Biochemist: What surface of the target does this binder cover?

Structural biologist: The target is a peptidase A2 domain-containing protein from TACK group archaea. Our helical minibinder lies across several strands and their neighbouring loops, mainly using its third helix, with help from its first. The structures are computed, and every change in binding described here is a prediction rather than a measurement.

Biochemist: Here is the target sequence: MAHIYADIEVIGSRGRKTLEKILIDTGATFTVLPKEIIDEIGAIKIPVEPIEVELGDGRRIKAELYSIGIKFRSREGGTIAISFPGAKLVIGIRTLEDLGLKPNPITGEIEEERPPGVAYFYHIYRTMSRNLVSNIYENIVADM

And the starting binder: MEEIFKILIERAEEAKRENPGKISEEIKDDLKDQARELFEANDDEDNKEIYFNMFLPILEVILQ

Predicted complex (target, then binder):
Amino acid sequence: MAHIYADIEVIGSRGRKTLEKILIDTGATFTVLPKEIIDEIGAIKIPVEPIEVELGDGRRIKAELYSIGIKFRSREGGTIAISFPGAKLVIGIRTLEDLGLKPNPITGEIEEERPPGVAYFYHIYRTMSRNLVSNIYENIVADM
Amino acid sequence: MEEIFKILIERAEEAKRENPGKISEEIKDDLKDQARELFEANDDEDNKEIYFNMFLPILEVILQ
């Protein structure tokens, strides 16, 4: 499968940061940000217990959840990011959905699912309930 | 802008404590309106819509 990369801007309560050539990992539910970026932009911690995620080597770890602003191409919105020690930066599938985009699993390209400028907010509480579905970051975590 | 998010989060948490069952759409809409007012009053550039969209998932988590 071809790798998809994106130039994005992440926005927090203290500032914003442009990030170039970030891997879009369709196997990752949530976007992953290193704690350094979380702290730099002032991402907003979501007041819930950390979720359990499974890394590519089979380890299970606890990850804290944050809300951030994001801009990609002509699209902008709010999205959820997670962070944990040693986290590497990837864009998760939920962020694409928040921007009204979807990956094409055949071509490896990103397609528009909704018109630009329409933020889509959905079912976030279902993925954040007790013992949320583990996100397997096999392709990305193995490189961490 | 940290203080604005802090204020809005506390208001949402208070609303959940006072309504431990299902939160009415009226209460949700009121909290969203408060968020819009505060972001608009304190936004120094074109970020108020982004801040509002950042707040929405937080609100949903708190009120679930």

Each candidate is made from the best design so far, the incumbent, and compared with it. What does the binder mutation E25Q do?

Structural biologist: It is predicted to strengthen binding and becomes the incumbent. Neither Glu25 nor Gln25, in helix 2, keeps hold of the target. Elsewhere, binder Ile9 and Ile58 gain contacts with target Pro47 and Ile46, while binder Ile50 leaves target Lys71. Any benefit seems indirect.

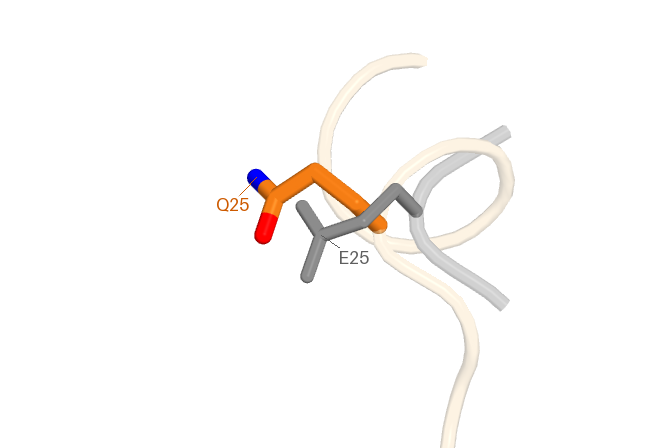
E25Q, with no target residue near enough to draw; close-ups show old side chains in gray, new ones in orange and target residues in blue. Dashes in these pictures mark polar contacts in a single prediction; only those that persist from model to model count as bonds in the text.

Biochemist: What about E13Q, N47D and N53S together?

Structural biologist: This candidate ranks higher, and all three carry forward. In helix 3, Asn47 hydrogen-bonded to target Arg16, whereas Asp47 forms salt bridges with Arg16 and Lys71. Ser53 keeps the contact with target Gly77, and Gln13 loosens against target Pro47. An acid facing basic residues is a plausible source of the gain, though it isn't tested alone.

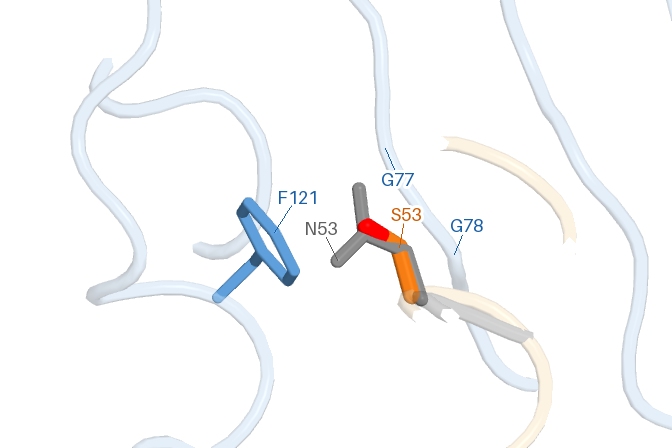
N53S beside target Gly77, Gly78 and Phe121.

Biochemist: And F5H, D47W and I50N?

Structural biologist: The predicted effect is strongly negative. Trp47 gives up the salt bridges and finds no replacement. Ile50 rested against target Gly69 and Lys71; Asn50 instead meets Ile11 and hydrogen-bonds to Glu76. His5 stays on target Ile44, as Phe5 did. Losing both charge pairing and hydrophobic surface probably outweighs the new bond.

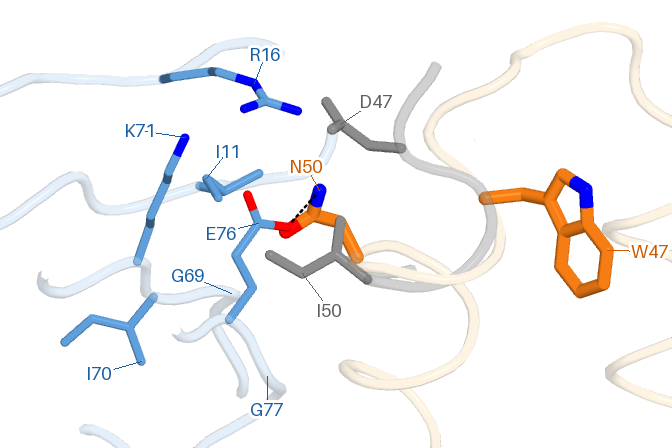
I50N and D47W near target Ile11, Arg16, Lys71 and Glu76.

Biochemist: How does S53L fare alone?

Structural biologist: Predicted binding is essentially unchanged, so Ser53 stays. Leucine touches target Glu76 as well as Gly77, but binder Ile50 trades target Lys71 for Ile11, and binder Asp47 sits near the like-charged Glu76. The extra bulk brings no net benefit.

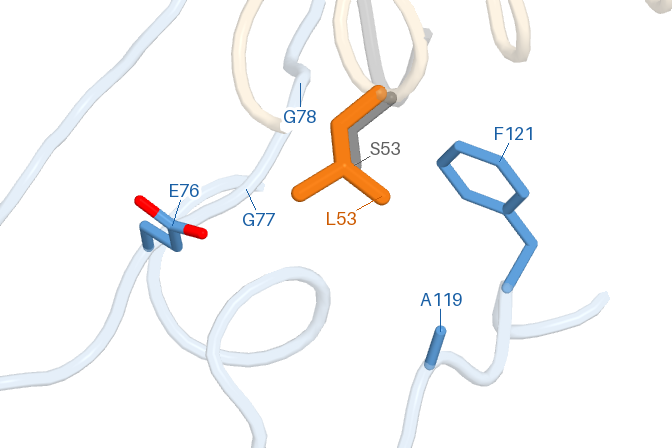
S53L beside target Glu76, Gly77 and Gly78.

Biochemist: What happens with E2L, K32Y and M54T?

Structural biologist: That is a much poorer predicted binder. No reliable bound arrangement emerges, so I can only describe what is replaced. Glu2 formed a salt bridge with target Arg14, and Lys32 had no lasting partner. Met54 lay against target Gly12, Ile68 and Gly69, with a backbone hydrogen bond to Ser67. Threonine, shorter and more polar, may fill that site badly.

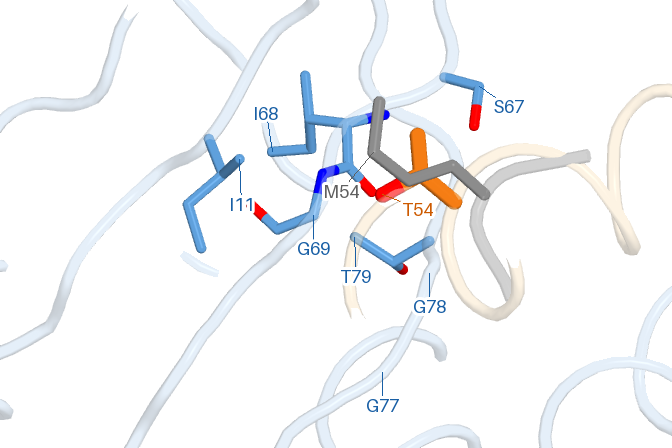
M54T laid onto the incumbent's pose, near target Ser67, Ile68 and Gly69.

Biochemist: And F5L, P57N and Q64L?

Structural biologist: Together they are predicted to weaken binding. Pro57 touched target Ile80 and Tyr125; Asn57 keeps Ile80 and hydrogen-bonds to Arg94 and the Gly78 backbone. However, Leu64 loses the hydrogen bonds that the terminal Gln64 made to the backbone of target Arg126 and Met128. Leu5 still reaches target Ile44, with a smaller side chain. The mutations may pull in opposite directions.

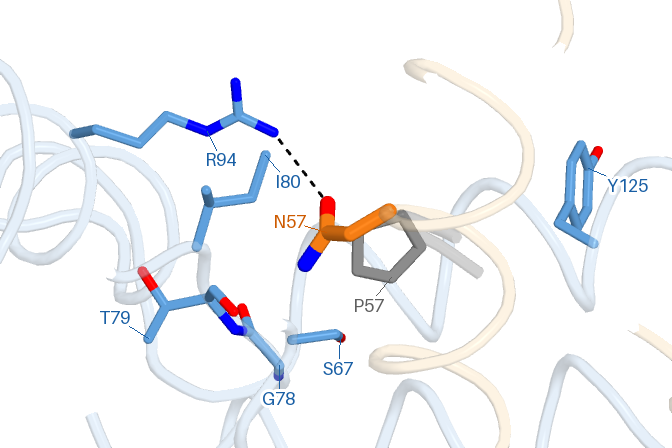
P57N near target Gly78, Ile80, Arg94 and Tyr125.

Biochemist: What about F5L with I9A and Q64S?

Structural biologist: This ranks lower. Leu5 and Ala9 keep their respective target partners, Ile44 and Pro47, but offer less hydrophobic surface. Ser64 loses the glutamine's contacts, and binder Glu2 parts from target Arg14. This candidate and the previous one both replace Phe5 and Gln64, so either could matter.

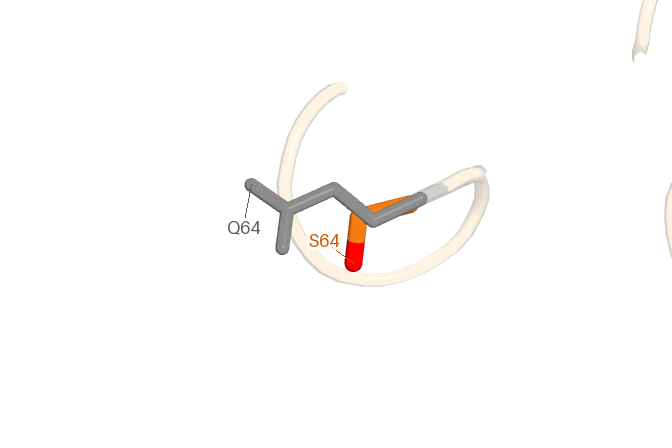
Q64S, with the old binder laid onto the new pose and no target residue near enough to draw.

Biochemist: What do K22G, K32I and Q34E do?

Structural biologist: Their predicted effect is neutral, and they aren't kept. These loop and helix 2 positions have no persistent target contact before or after. Binder Glu60 gains a salt bridge to target Arg94, while binder Met1 and Met54 leave target Ser13 and Gly12.

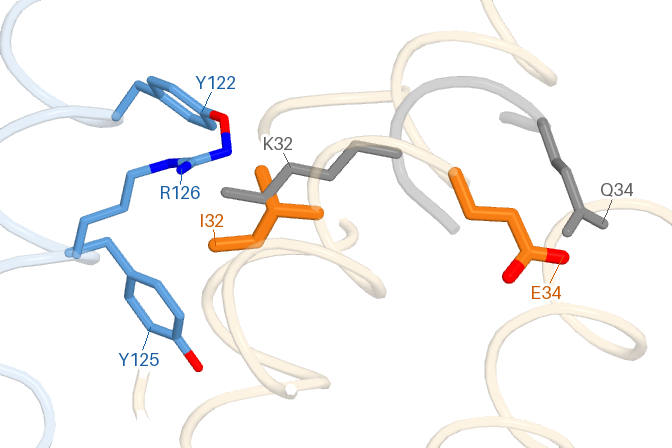
K32I and Q34E with target Tyr122, Tyr125 and Arg126.

Biochemist: And K6Q, D43A and P57N?

Structural biologist: This is a better predicted binder and takes over as the incumbent. Positions 6 and 43 stay out of contact, though the binder settles differently. Asn57 again gives up target Tyr125, keeps Ile80 and bonds to Arg94 and the Gly78 backbone. Its amide can donate and accept hydrogen bonds, which proline's ring cannot. That may help, but P57N also appeared in a lower-ranked candidate and is never isolated.

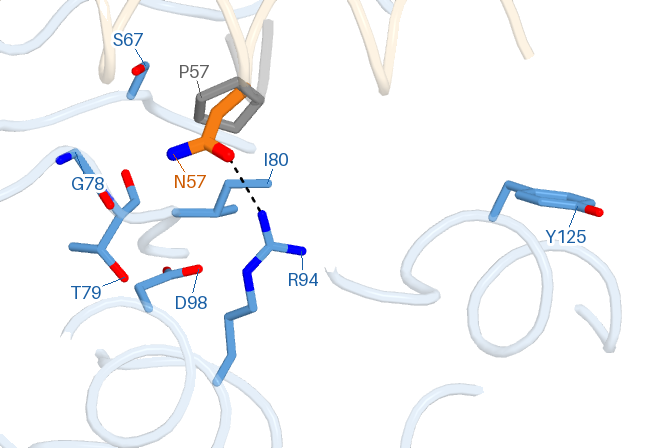
P57N among target Gly78, Ile80, Arg94 and Asp98.

Biochemist: How about F5K, I50L and N57E?

Structural biologist: They are predicted to weaken binding greatly. Glu57 touches target Gly78 and Thr79, but loses the asparagine's hydrogen bonds and approaches Asp98, where repulsion is likely. Lys5 puts a charged residue against hydrophobic target Ile44. Leu50 keeps target Ile11 and Glu76, exchanging Lys71 for Gly69 and Gly77. I suspect the new charges most.

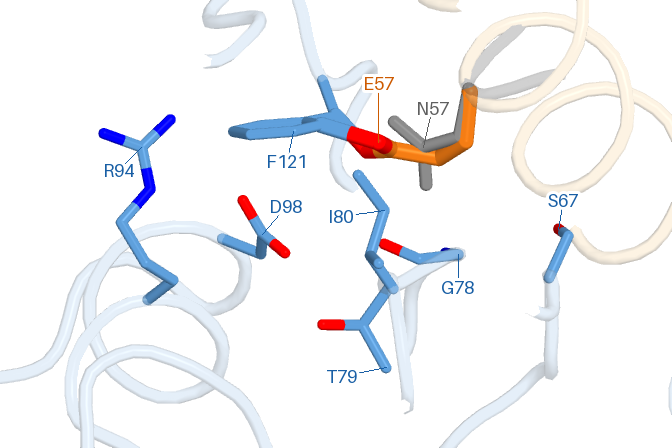
N57E near target Gly78, Thr79, Arg94 and Asp98.

Biochemist: What does E60V do alone?

Structural biologist: It ranks level with the incumbent and isn't adopted. Valine drops the salt bridge to target Arg94, and binder Asn57 loses its bond to that arginine too, while binder Met54 regains target Gly12. The Arg94 contacts look dispensable, perhaps because water competes well for them.

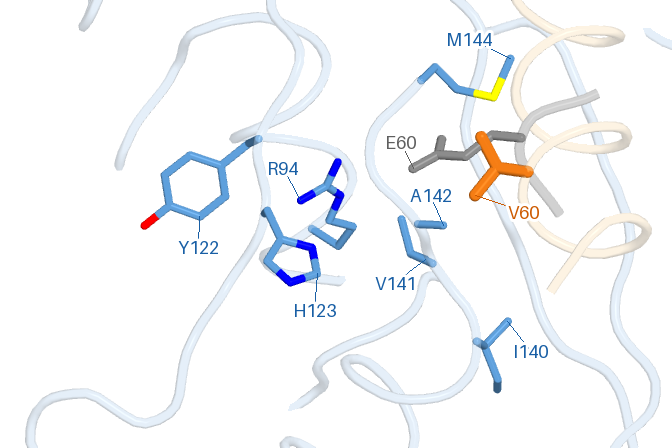
E60V with target Arg94, Tyr122 and His123.

Biochemist: And I62F?

Structural biologist: The predicted effect is negligible, so Ile62 remains. Both side chains rest against target Pro47. Binder Met1 and Glu2 gain backbone hydrogen bonds to target Ser13, while binder Ile58 leaves target Ile46. The ring offers no evident advantage.

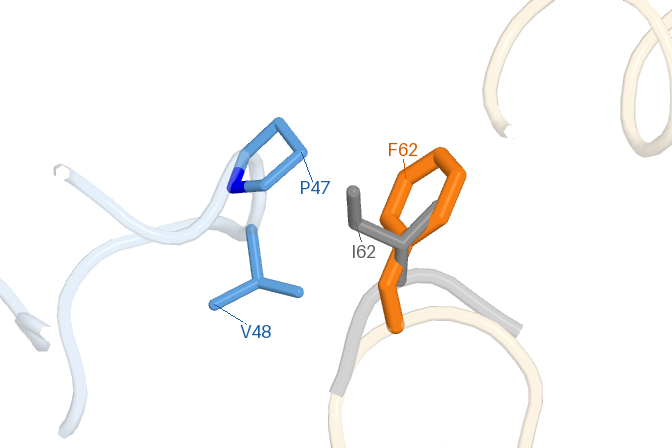
I62F beside target Pro47 and Val48, with the old binder laid onto the new pose.

Biochemist: What about E2L, Y51F and I62Q?

Structural biologist: This ranks about the same and is set aside. The binder moves somewhat, and Leu2 gives up the salt bridge to target Arg14, only brushing Ser13 and Ile44. Phe51, like tyrosine, grazes target Ile11 and Gly12, and Gln62 still meets target Pro47. Since E2L is tolerated here, as K32I was earlier, suspicion grows that M54T caused the large drop we discussed.

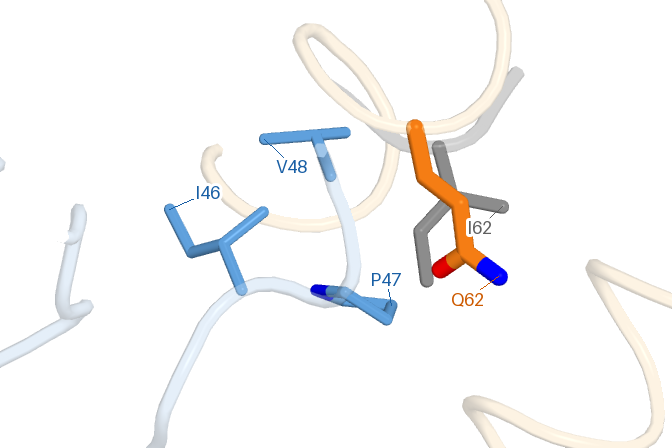
I62Q beside target Ile46, Pro47 and Val48.

Biochemist: And E2H, M54I and E60M?

Structural biologist: Predicted binding hardly changes, and the incumbent stands. In a slightly different placement, Ile54 preserves methionine's backbone bond to target Ser67 and its contacts with Ile68 and Gly69. His2 and Met60 lose their salt bridges, with Met60 reaching target Tyr125, Met128 and Ser129 instead. Isoleucine branches as threonine does, so threonine's likely problem is polarity or size.

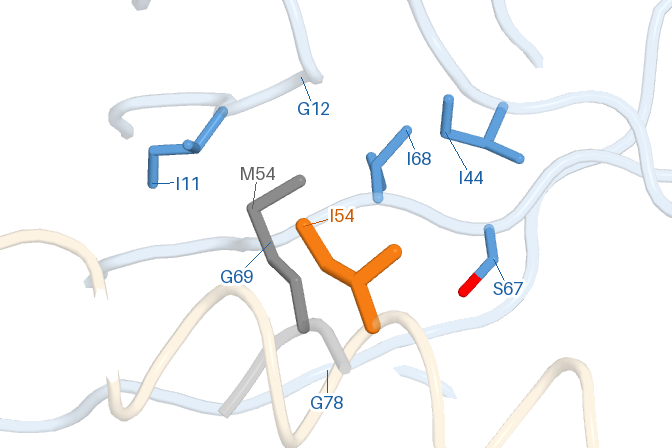
M54I against target Ser67, Ile68 and Gly69.

Biochemist: How do S53N, M54F and V61M fare?

Structural biologist: The candidate ranks far lower. Asn53 sits closer to target Gly77 than serine did. Phe54 adds contacts with target Gly12 and Ile44, and Met61 extends beyond target Ile46 and Val48 to Met128 and Leu132. But the binder is displaced: its Ile9, Asn57 and Ile58 lose target Pro47, Gly78 and Ile46, respectively. The larger side chains may wedge the surfaces apart.

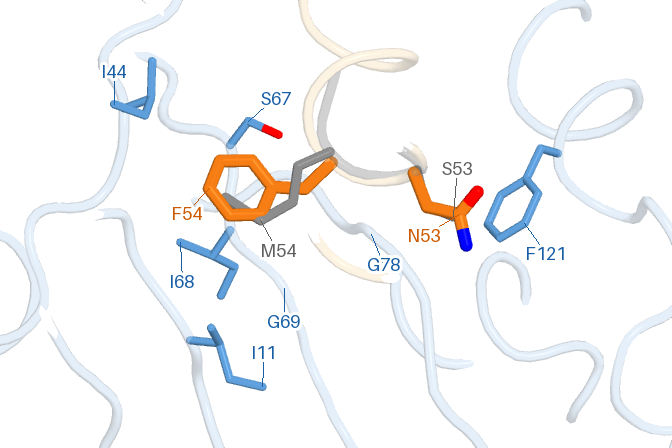
M54F and S53N near target Ile44, Ser67, Gly69 and Gly78.

Biochemist: What about M54K, E60D and Q64N?

Structural biologist: The predicted effect is sharply negative. Lys54 keeps methionine's contacts, but brings a charge to a site with no acidic partner, which is probably costly. Asp60 loses target Arg94, a loss tolerated before, and Asn64 loses only a faint touch on target Ile124. The binder also repositions, its Ile50 leaving target Ile11.

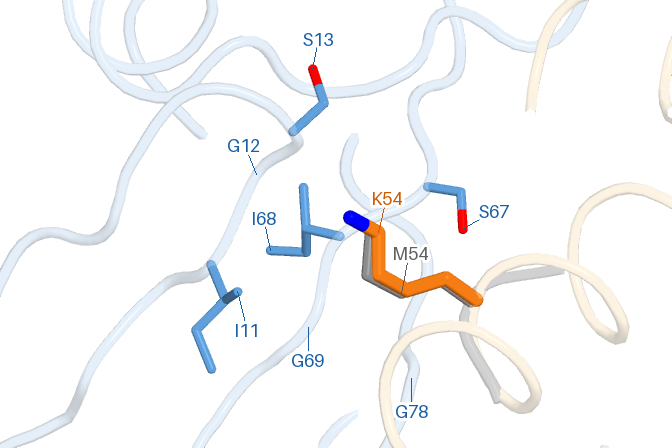
M54K near target Ile11, Ser67, Ile68 and Gly69.

Biochemist: And Y51F by itself?

Structural biologist: It is predicted neither to strengthen nor to weaken binding, so Tyr51 stays. Either ring only skims target Ile11 and Gly12, and the hydroxyl appears to contribute little.

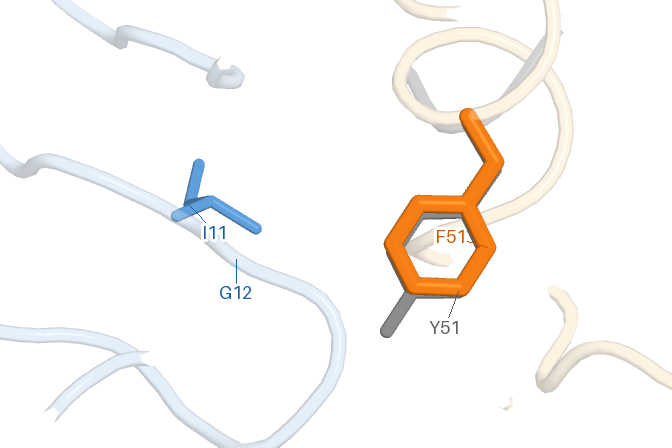
Y51F beside target Ile11 and Gly12.

Biochemist: Which design is best overall?

Structural biologist: The one carrying K6Q, E13Q, E25Q, D43A, N47D, N53S and P57N. It is a far better predicted binder than the start, and its interface is modelled with confidence.

Its sequence is: MEEIFQILIERAQEAKRENPGKISQEIKDDLKDQARELFEANADEDDKEIYFSMFLNILEVILQ

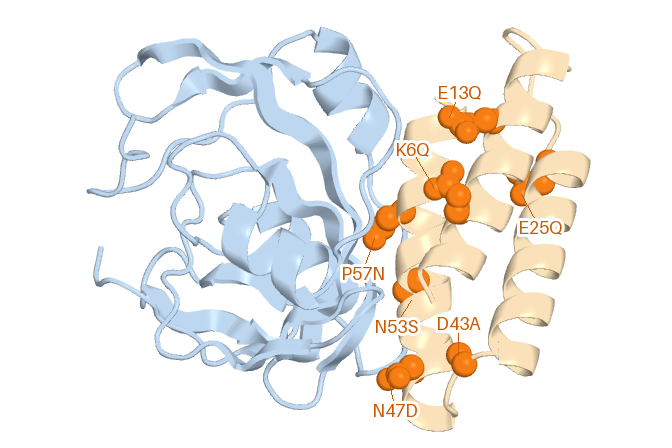
The whole final complex, with the target pale blue, the binder pale orange and side chains that differ from the start as orange spheres.

Biochemist: So what does this target want from a binder?

Structural biologist: The predictions favor a closely fitting, largely hydrophobic helix 3, though most evidence comes from combined mutations. Position 54 suits methionine or isoleucine against target Ile68 and Gly69. Binder Ile50 covers target Ile11, while binder Ile58 and Val61 cover the stretch from target Ile44 to Val48, supported by Phe5 and Ile9 from helix 1. Every candidate replacing Phe5 ranks lower.

Among polar contacts, they favor aspartate at binder position 47, facing target Arg16, and asparagine at 57, bonding to the target Gly78 backbone. Binder positions 2, 51, 53, 60 and 62 tolerate some variation, while the role of Gln64 is uncertain. The predictions argue against polar, charged or aromatic residues at 54, an acid at 57 near target Asp98, and added bulk that unseats neighbouring contacts.